# Substitutions in a minibinder against a PadR-family regulator

The target is a bacterial protein containing a PadR transcription regulator N-terminal domain, and the sequence used may be only part of the full protein.

Target sequence: MLTYVKLCYSIVCYNKINYIKESPIKNKTDRTLKIWKREYKKGFTSYMLLLLLMDKHRYGYQLVNDLNHLTGGEVSFEYSGIYQILKNLSGEGYIEFKWKKSEKGPNRKYYYITNNGKKLIKTFTFDYLVLINNALNKLIIKHFPECLEKNWR

Starting minibinder, 76 residues: EVTLTAAEKENFLKYFKMKLKEMKDDGDDDDDDLIEKVEAGVAELESLISNPGSTSDEILAIIDQLYDAVLAKENQ

Predicted structure:
Amino acid sequence: MLTYVKLCYSIVCYNKINYIKESPIKNKTDRTLKIWKREYKKGFTSYMLLLLLMDKHRYGYQLVNDLNHLTGGEVSFEYSGIYQILKNLSGEGYIEFKWKKSEKGPNRKYYYITNNGKKLIKTFTFDYLVLINNALNKLIIKHFPECLEKNWR
Amino acid sequence: EVTLTAAEKENFLKYFKMKLKEMKDDGDDDDDDLIEKVEAGVAELESLISNPGSTSDEILAIIDQLYDAVLAKENQ
Repeated sequence: MLTYVKLCYSIVCYNKINYIKESPIKNKTDRTLKIWKREYKKGFTSYMLLLLLMDKHRYGYQLVNDLNHLTGGEVSFEYSGIYQILKNLSGEGYIEFKWKKSEKGPNRKYYYITNNGKKLIKTFTFDYLVLINNALNKLIIKHFPECLEKNWR
Repeated sequence: EVTLTAAEKENFLKYFKMKLKEMKDDGDDDDDDLIEKVEAGVAELESLISNPGSTSDEILAIIDQLYDAVLAKENQ
């Protein structure tokens, strides 16, 4: 079940981003898709960043690279956007950072999740996200069964 | 460890040159120290990228400092 949900979630995100980027959609539909992509990516990105910091501390560049790798490079995560989100999460107390000595050159900024950040993503995951994703997956599979064929063959 | 490609290095340099121009064009005199810091960082970034002996770690360290300075300006 969780593996199935993760697979369908990845297909939907991939196809939606690619479609918006390349499609010659009419002005009204284009505007609606742009809004939906922005709102979805906004909530999605912060959650993924906190999850990536659950197991180890990371540099900002590593976080951006890891996000792009996890989404197959088709969802464009820009460095400036990620750095701004990291600044906001730090200001809210969900992550912290240290300037760590580099072997050559200036110190590097190194991020880690706080206990409040861990509590936030645990609560969001169990109380909301898993339930919503399961419901969403059922609806997507009902109407777009081809999603199963493309990703898992 | 991560290794930057030549294209990534050039994209970072272009991005920070653009941000530096935007910061100068905004004309806020209170930020002259920040503009000088970003200007020095861009010069150092360009020098490191041009030097085949430079490591990606050295380049990423400058990039981290440049983002910190640029984001401090944007949130004023």

The site on the target combines a helical surface (Y61, Y79, S80, Y83, Q84, K87), strands carrying W99, R108 and K109, and a loop with K104 and P106. The binder meets it mainly through helix 3, with further contacts from helix 1 and the N-terminal loop. All structures and binding effects here are a prediction model's plausible guesses, not measurements. Each step is made on, and compared with, the best design so far, called the reference.

## Step 1: E58D

Binder E58, in helix 3, rests against target K104. Shortening it to aspartate leaves predicted affinity about the same, and E58 stays. D58 only grazes target G105 and P106, which suggests that the K104 contact contributes little.

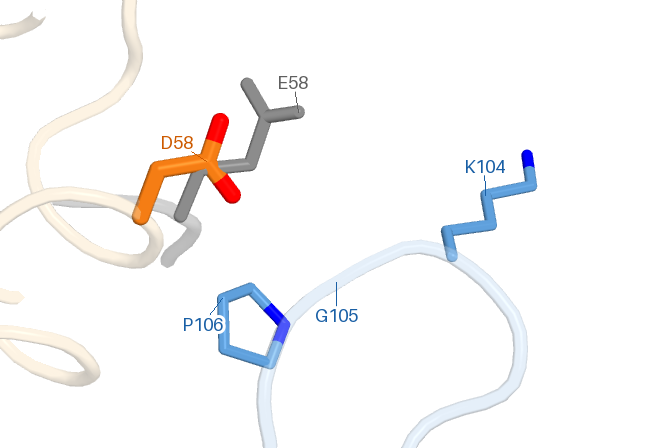
E58D beside target K104, G105 and P106, with the old side chain gray, the new one orange and target residues blue. In every panel, a dashed line is a polar contact in that particular model; the discussion ignores those that don't recur across predictions.

## Step 2: D64M

D64, midway along helix 3, hydrogen-bonds to target Y83 and the K109 backbone, forms a salt bridge with R108, and lies against W99 and K109. With methionine, computed binding goes down. No reliable pose emerges, plausibly because an uncharged, greasy side chain cannot replace the carboxylate's polar bonds.

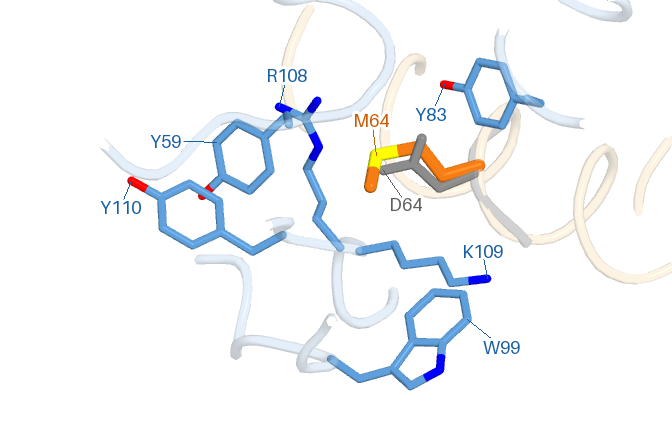
D64M laid onto the reference pose, near target Y83, W99, R108 and K109.

## Step 3: D64Q + A72E

Glutamine replaces D64 in that same polar network, and glutamate replaces A72, which skims target K87. The variant is a poorer predicted binder, and its placement is uncertain. Glutamine can hydrogen-bond but is longer than aspartate and neutral, a likely mismatch, although A72E may contribute too.

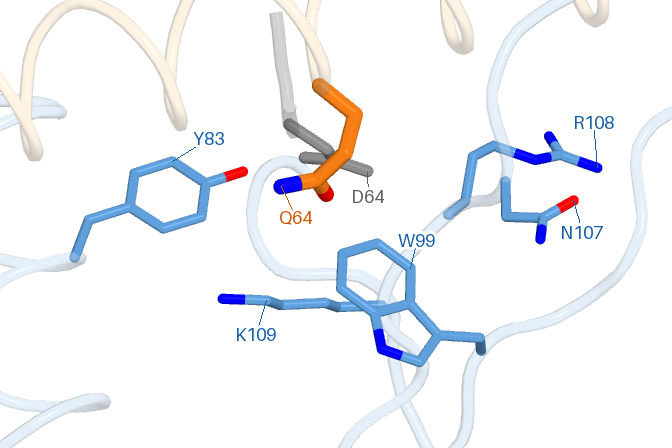
D64Q among target Y83, W99, N107, R108 and K109.

## Step 4: V2Y + E8D + Q65R + L71I

Loop residue V2 touches target Y61, to which E8 of helix 1 hydrogen-bonds. In helix 3, Q65 meets target W99, and L71 meets target Y83, Q84 and K87. Predicted affinity decreases, with no dependable pose to inspect. D8 may fall short of the tyrosine, or R65 may be repelled by this basic site, but the causes cannot be separated.

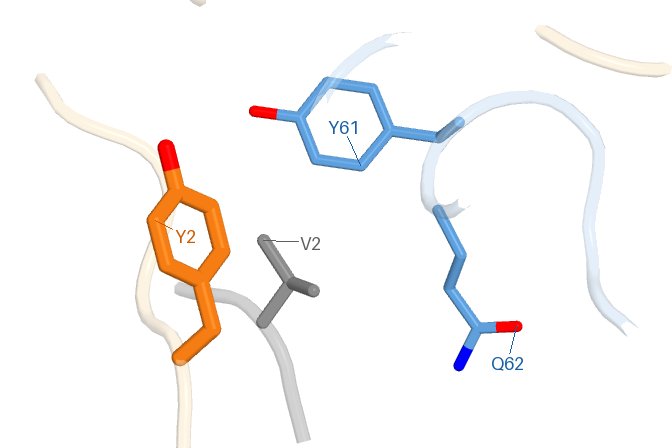
V2Y overlaid on the reference pose, beside target Y61 and Q62.

## Step 5: E8L + D57P + E58R + L60V

E8 hydrogen-bonds to target Y61. Early in helix 3, D57 pairs with target R108, E58 touches target K104, and L60 contacts target Y61 and R108. Together the substitutions are predicted to be harmful, and the binding mode is unresolved. Removing three acids near a positive surface is one likely cost, and proline might also disturb the helix.

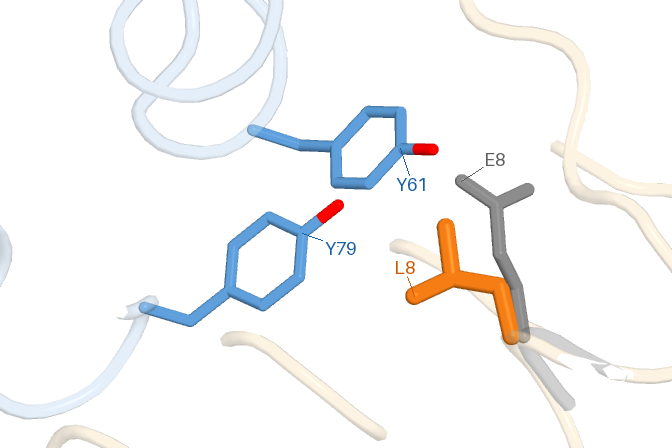
E8L placed on the reference pose, with target Y61 and Y79.

## Step 6: L4P + A61G

L4, in the N-terminal loop, leans on target Y61, while A61 in helix 3 sits against target P106 and R108. The modelled interface improves greatly, and this design becomes the reference.

P4 keeps the contact with target Y61, and binder E8 now also nestles against that tyrosine. G61 only brushes target P106, N107 and R108. Proline may stiffen the binder's loop, and losing a methyl group may ease the fit beside the target's loop, but neither substitution is tested alone.

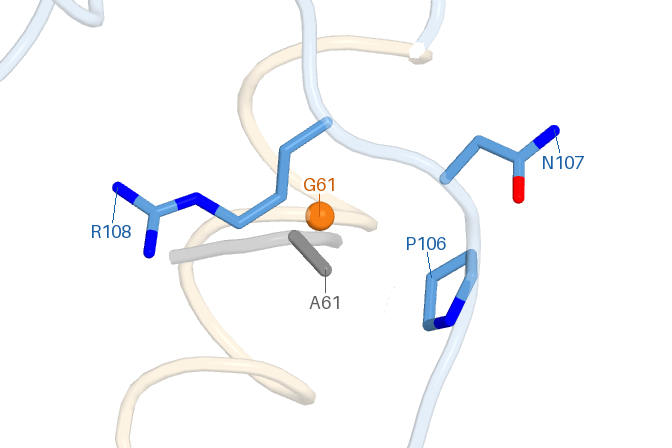
A61G facing target P106, N107 and R108.

## Step 7: Y15H + I62L + I63N + L71F

Y15 in helix 1 touches target S80. In helix 3, I62 meets target P106, I63 grazes target Y83, and L71 contacts target Y83 and Q84 while its backbone hydrogen-bonds to K87. Computed binding goes down.

H15 retains its contact, L62 loosens from target P106, N63 skims target Y79, and F71 meets target Y83 and K87 but not Q84. Among other shifts, binder D64 moves its hydrogen bond from target Y83 to Y79, and binder E8 loses its own to Y79. This rearrangement may explain the decline.

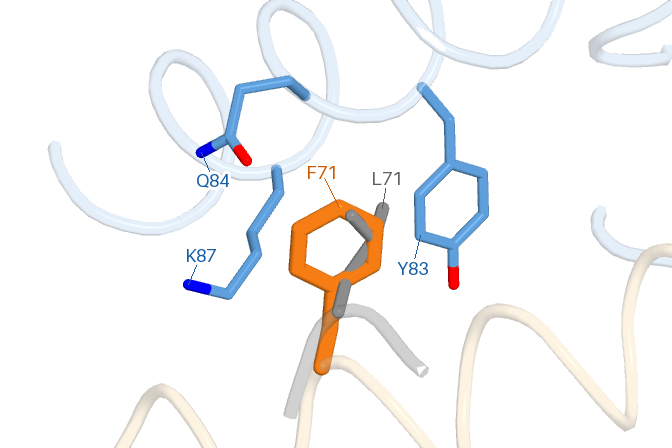
L71F next to target Y83, Q84 and K87.

## Step 8: F12Y + D64L

F12 in helix 1 lies against target Y61 and Y79, and D64 hydrogen-bonds to target Y83 and the K109 backbone. Predicted affinity decreases sharply, and the binder cannot be placed with confidence. Leucine has roughly aspartate's shape without its polarity, so the result fits steps 2 and 3. The added hydroxyl on Y12 could be a further burden.

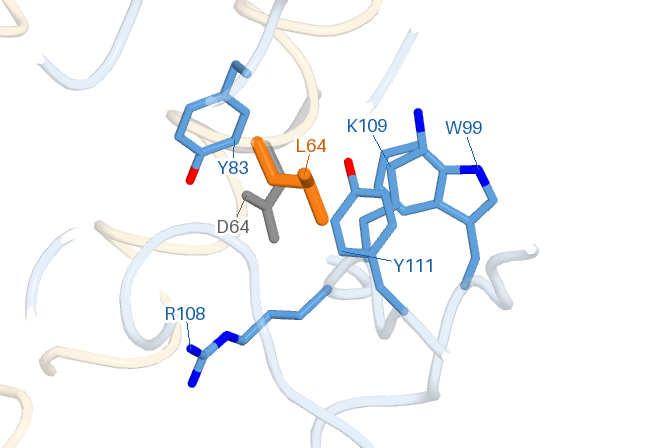
D64L laid onto the reference pose, among target Y83, W99, R108 and K109.

## Step 9: G61P

Binder G61 makes only glancing contact with target P106, N107 and R108. Proline here is predicted to be harmful. P61 presses against all three, but binder L60 loses target R108, E58 loses target K104, and E8 loses its hydrogen bond to target Y79. Despite new contacts with target Y59 and N65, the ring probably shifts the binder unfavorably or strains helix 3.

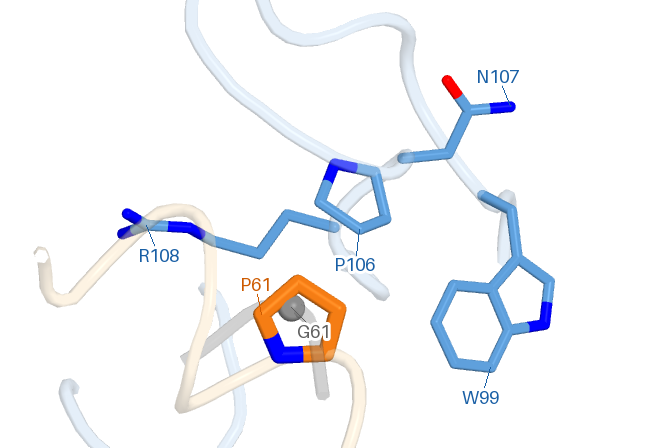
G61P with target W99, P106, N107 and R108.

## Step 10: E1R

The binder's first residue, E1, forms a salt bridge with target R108. Reversing its charge is predicted to be harmless, though no advance, so the reference stands. R1 lightly touches target Y61 and N65. A salt bridge from a presumably mobile chain end seems to be worth little.

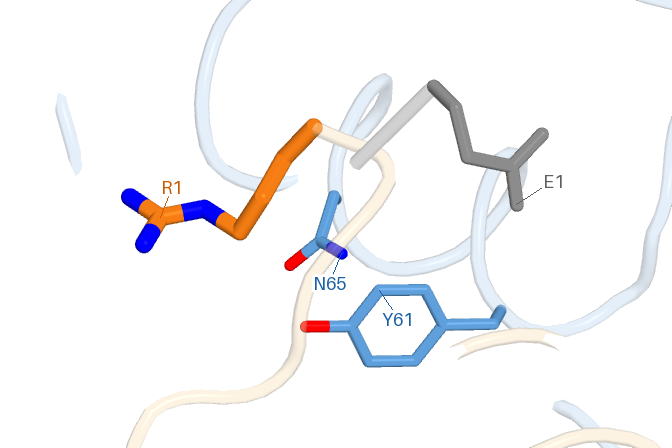
E1R near target Y61 and N65, with the old binder laid onto the new pose.

## Step 11: E58Q

E58 lies along target K104 and G105. Computed binding holds about level with glutamine, and the substitution is not kept. Q58 contacts target P106 instead. Together with step 1, this suggests that neither the charge nor the exact length matters much here.

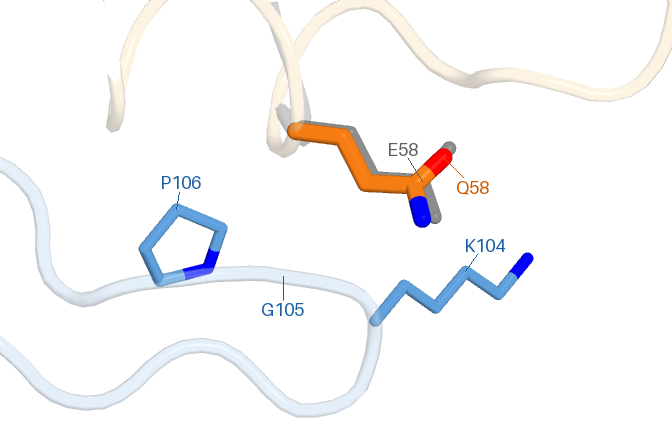
E58Q alongside target K104, G105 and P106.

## Step 12: L48Y

L48, in helix 2, has no consistent contact with the target. With tyrosine, predicted affinity increases, and L48Y joins the reference. Y48 reaches target P106. Aromatic rings stack well against proline, so the gain likely comes from this added surface at the target's loop.

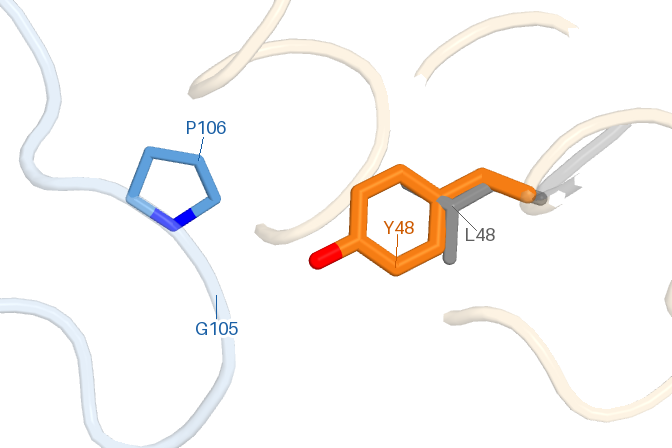
L48Y with target G105 and P106.

## Step 13: P4M + E58D + Q65T + L71E

P4 touches target Y61, and E58 touches target K104. Q65 contacts target W99 and P106 and hydrogen-bonds to the N107 backbone, while L71 spans target Y83, Q84 and K87. The modelled interface deteriorates severely.

M4 still meets target Y61 and D58 moves to target P106, but T65 merely skims target W99 and E71 keeps only target K87. Binder E8 also loses its hydrogen bond to target Y79. Since E58D alone was neutral earlier, the other three substitutions are the likelier causes.

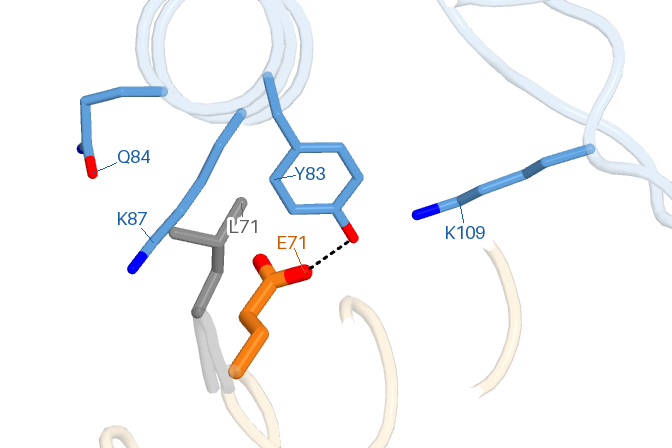
L71E near target Y83, Q84, K87 and K109.

## Step 14: F12M + A72M

F12 sits against target Y61 and Y79, and A72 is just within reach of target K87. The double methionine variant is a poorer predicted binder. Both positions keep their partners, although binder L71 loses target K87. The contacts explain little, but a flexible chain may fit the two tyrosines less well than a flat ring.

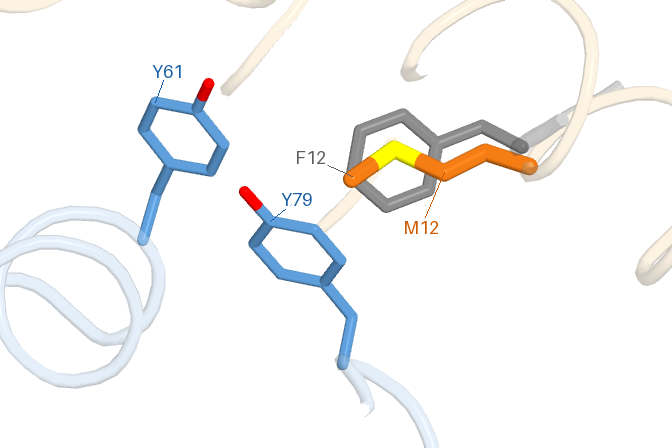
F12M beside target Y61 and Y79.

## Step 15: Y48A + E58A + G61M + D68F

Y48 rests on target P106, E58 meets target K104, and G61 lies close to target P106, N107 and R108. D68 in helix 3 touches target W99 and forms a salt bridge with K109. Computed binding goes down steeply, leaving no trustworthy pose. The lost ring, the added bulk at binder position 61 and the lost salt bridge could each contribute.

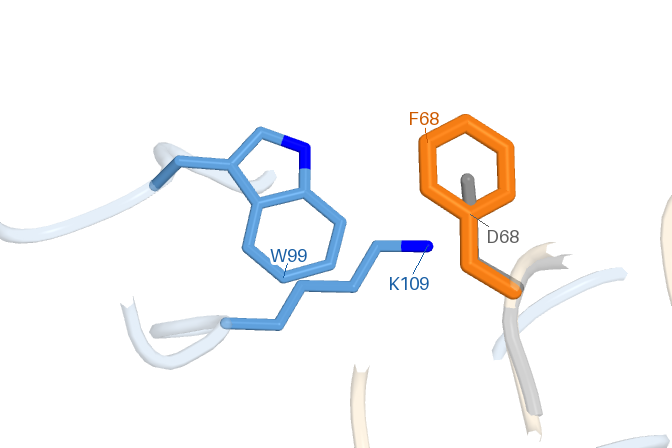
D68F overlaid on the reference pose, with target W99 and K109.

## Step 16: V2N + E58Q + I62A + N75S

V2 brushes target Y61 and N65. Along helix 3, E58, I62 and N75 contact target K104, P106 and K87, respectively. This variant is a better predicted binder, and all four substitutions pass into the reference.

S75 now hydrogen-bonds to target K87, and Q58 keeps target K104, while N2 and A62 only graze target Y61 and P106, respectively. The serine's new bond is an attractive explanation, especially as E58Q alone changed little, but it is not isolated.

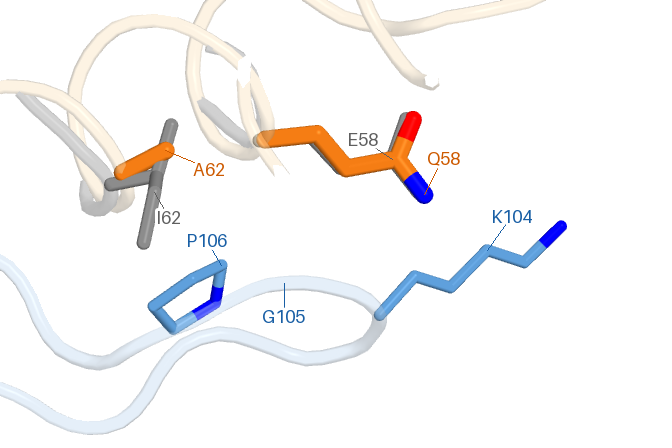
E58Q + I62A near target K104, G105 and P106, with the old binder laid onto the new pose.

## Step 17: Y67N + D68K

Y67 in helix 3 lies across target Y79, S80 and Y83 and hydrogen-bonds to the S80 backbone. Its neighbor D68 pairs with target K109 beside W99. Predicted affinity decreases greatly, and no clear binding mode remains. Asparagine probably cannot cover the tyrosine's footprint, and lysine would put like charges face to face.

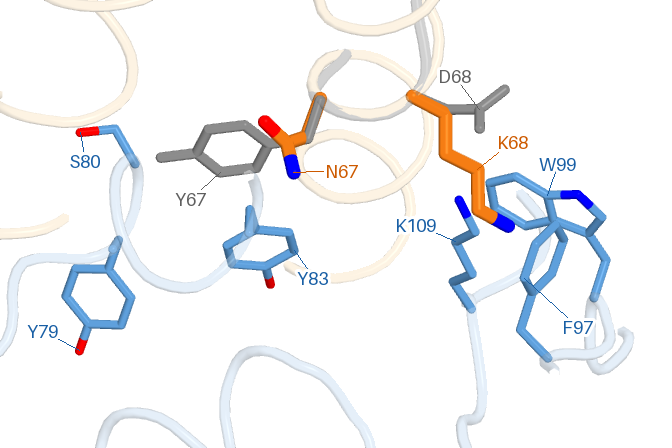
Y67N + D68K placed on the reference pose, with target Y79, S80, Y83, W99 and K109.

## Step 18: T5W + Q65F

Loop residue T5 has slight contact with target Y61, and Q65 fits against target W99 and P106 while bonding to the N107 backbone. The pair is predicted to be very harmful, and the complex is not reliably modelled. Phenylalanine cannot make glutamine's side-chain hydrogen bonds, and either large ring might crowd the interface.

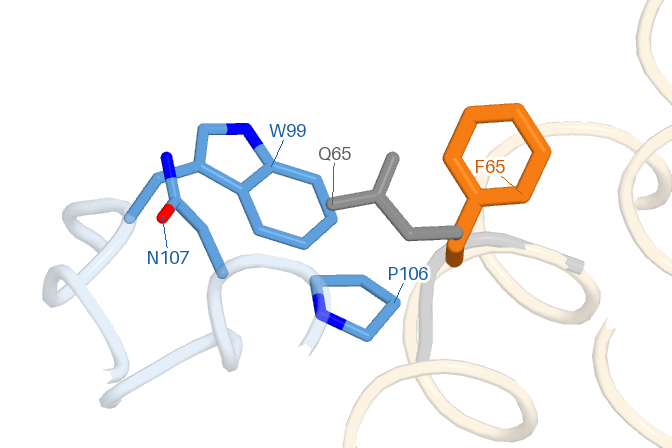
Q65F laid onto the reference pose, beside target W99, P106 and N107.

## Step 19: T3V

T3, in the N-terminal loop, scarcely reaches target Y61. The modelled interface is essentially unchanged by valine, and T3 stays. V3 is similar in shape and just as peripheral, so the hydroxyl appears unimportant.

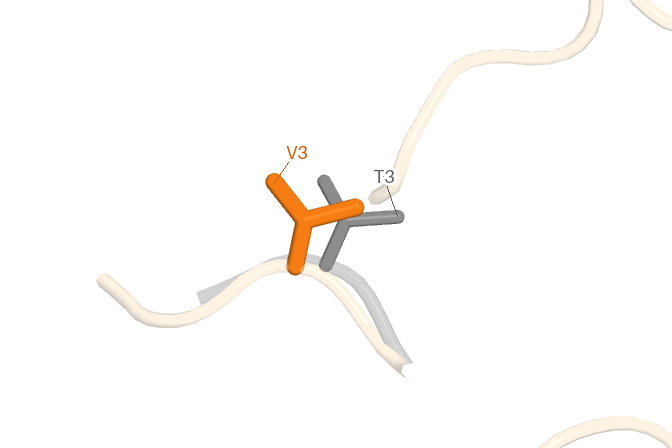
T3V, with no target residue close enough to be drawn.

## The resulting design

The best design is the reference from step 16, carrying V2N + L4P + L48Y + E58Q + A61G + I62A + N75S. It is a far better predicted binder than the start, and its interface is modelled with confidence.

Final sequence: ENTPTAAEKENFLKYFKMKLKEMKDDGDDDDDDLIEKVEAGVAELESYISNPGSTSDQILGAIDQLYDAVLAKESQ

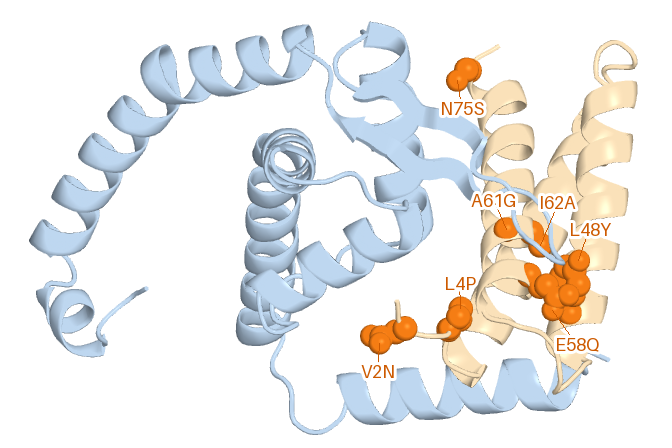
The whole final complex, with the target pale blue, the binder pale orange and side chains that differ from the start as orange spheres.

## What this target wants from a binder

The predictions favor an acidic helix 3 facing the target's basic strands. Binder D64 has the clearest support: it hydrogen-bonds to target Y83 and the K109 backbone, and every variant replacing it fares worse, including D64M alone. Binder D57 and D68 form salt bridges with target R108 and K109, and Q65 bonds to the target N107 backbone, though these three are changed only in combinations.

Around the target's tyrosines, the favored designs use rings and hydrophobic side chains: P4 and L60 against target Y61, F12 against target Y61 and Y79, and Y67 and L71 against target Y83. Binder E8 adds hydrogen bonds to target Y61 and Y79, and S75 offers a small polar partner to target K87. At target P106, the predictions favor a tyrosine at binder position 48 and a minimal residue at binder position 61, where glycine arrives with P4 in the largest gain.

The predictions argue against proline at binder position 61 and against losing the aspartate at 64. Less directly, they disfavor bulk at 61, removing the acids at 8, 57 or 68, and replacing F12, Q65, Y67 or L71. Binder positions 1, 3 and 58 tolerate the single substitutions tried and look like the freest places to vary.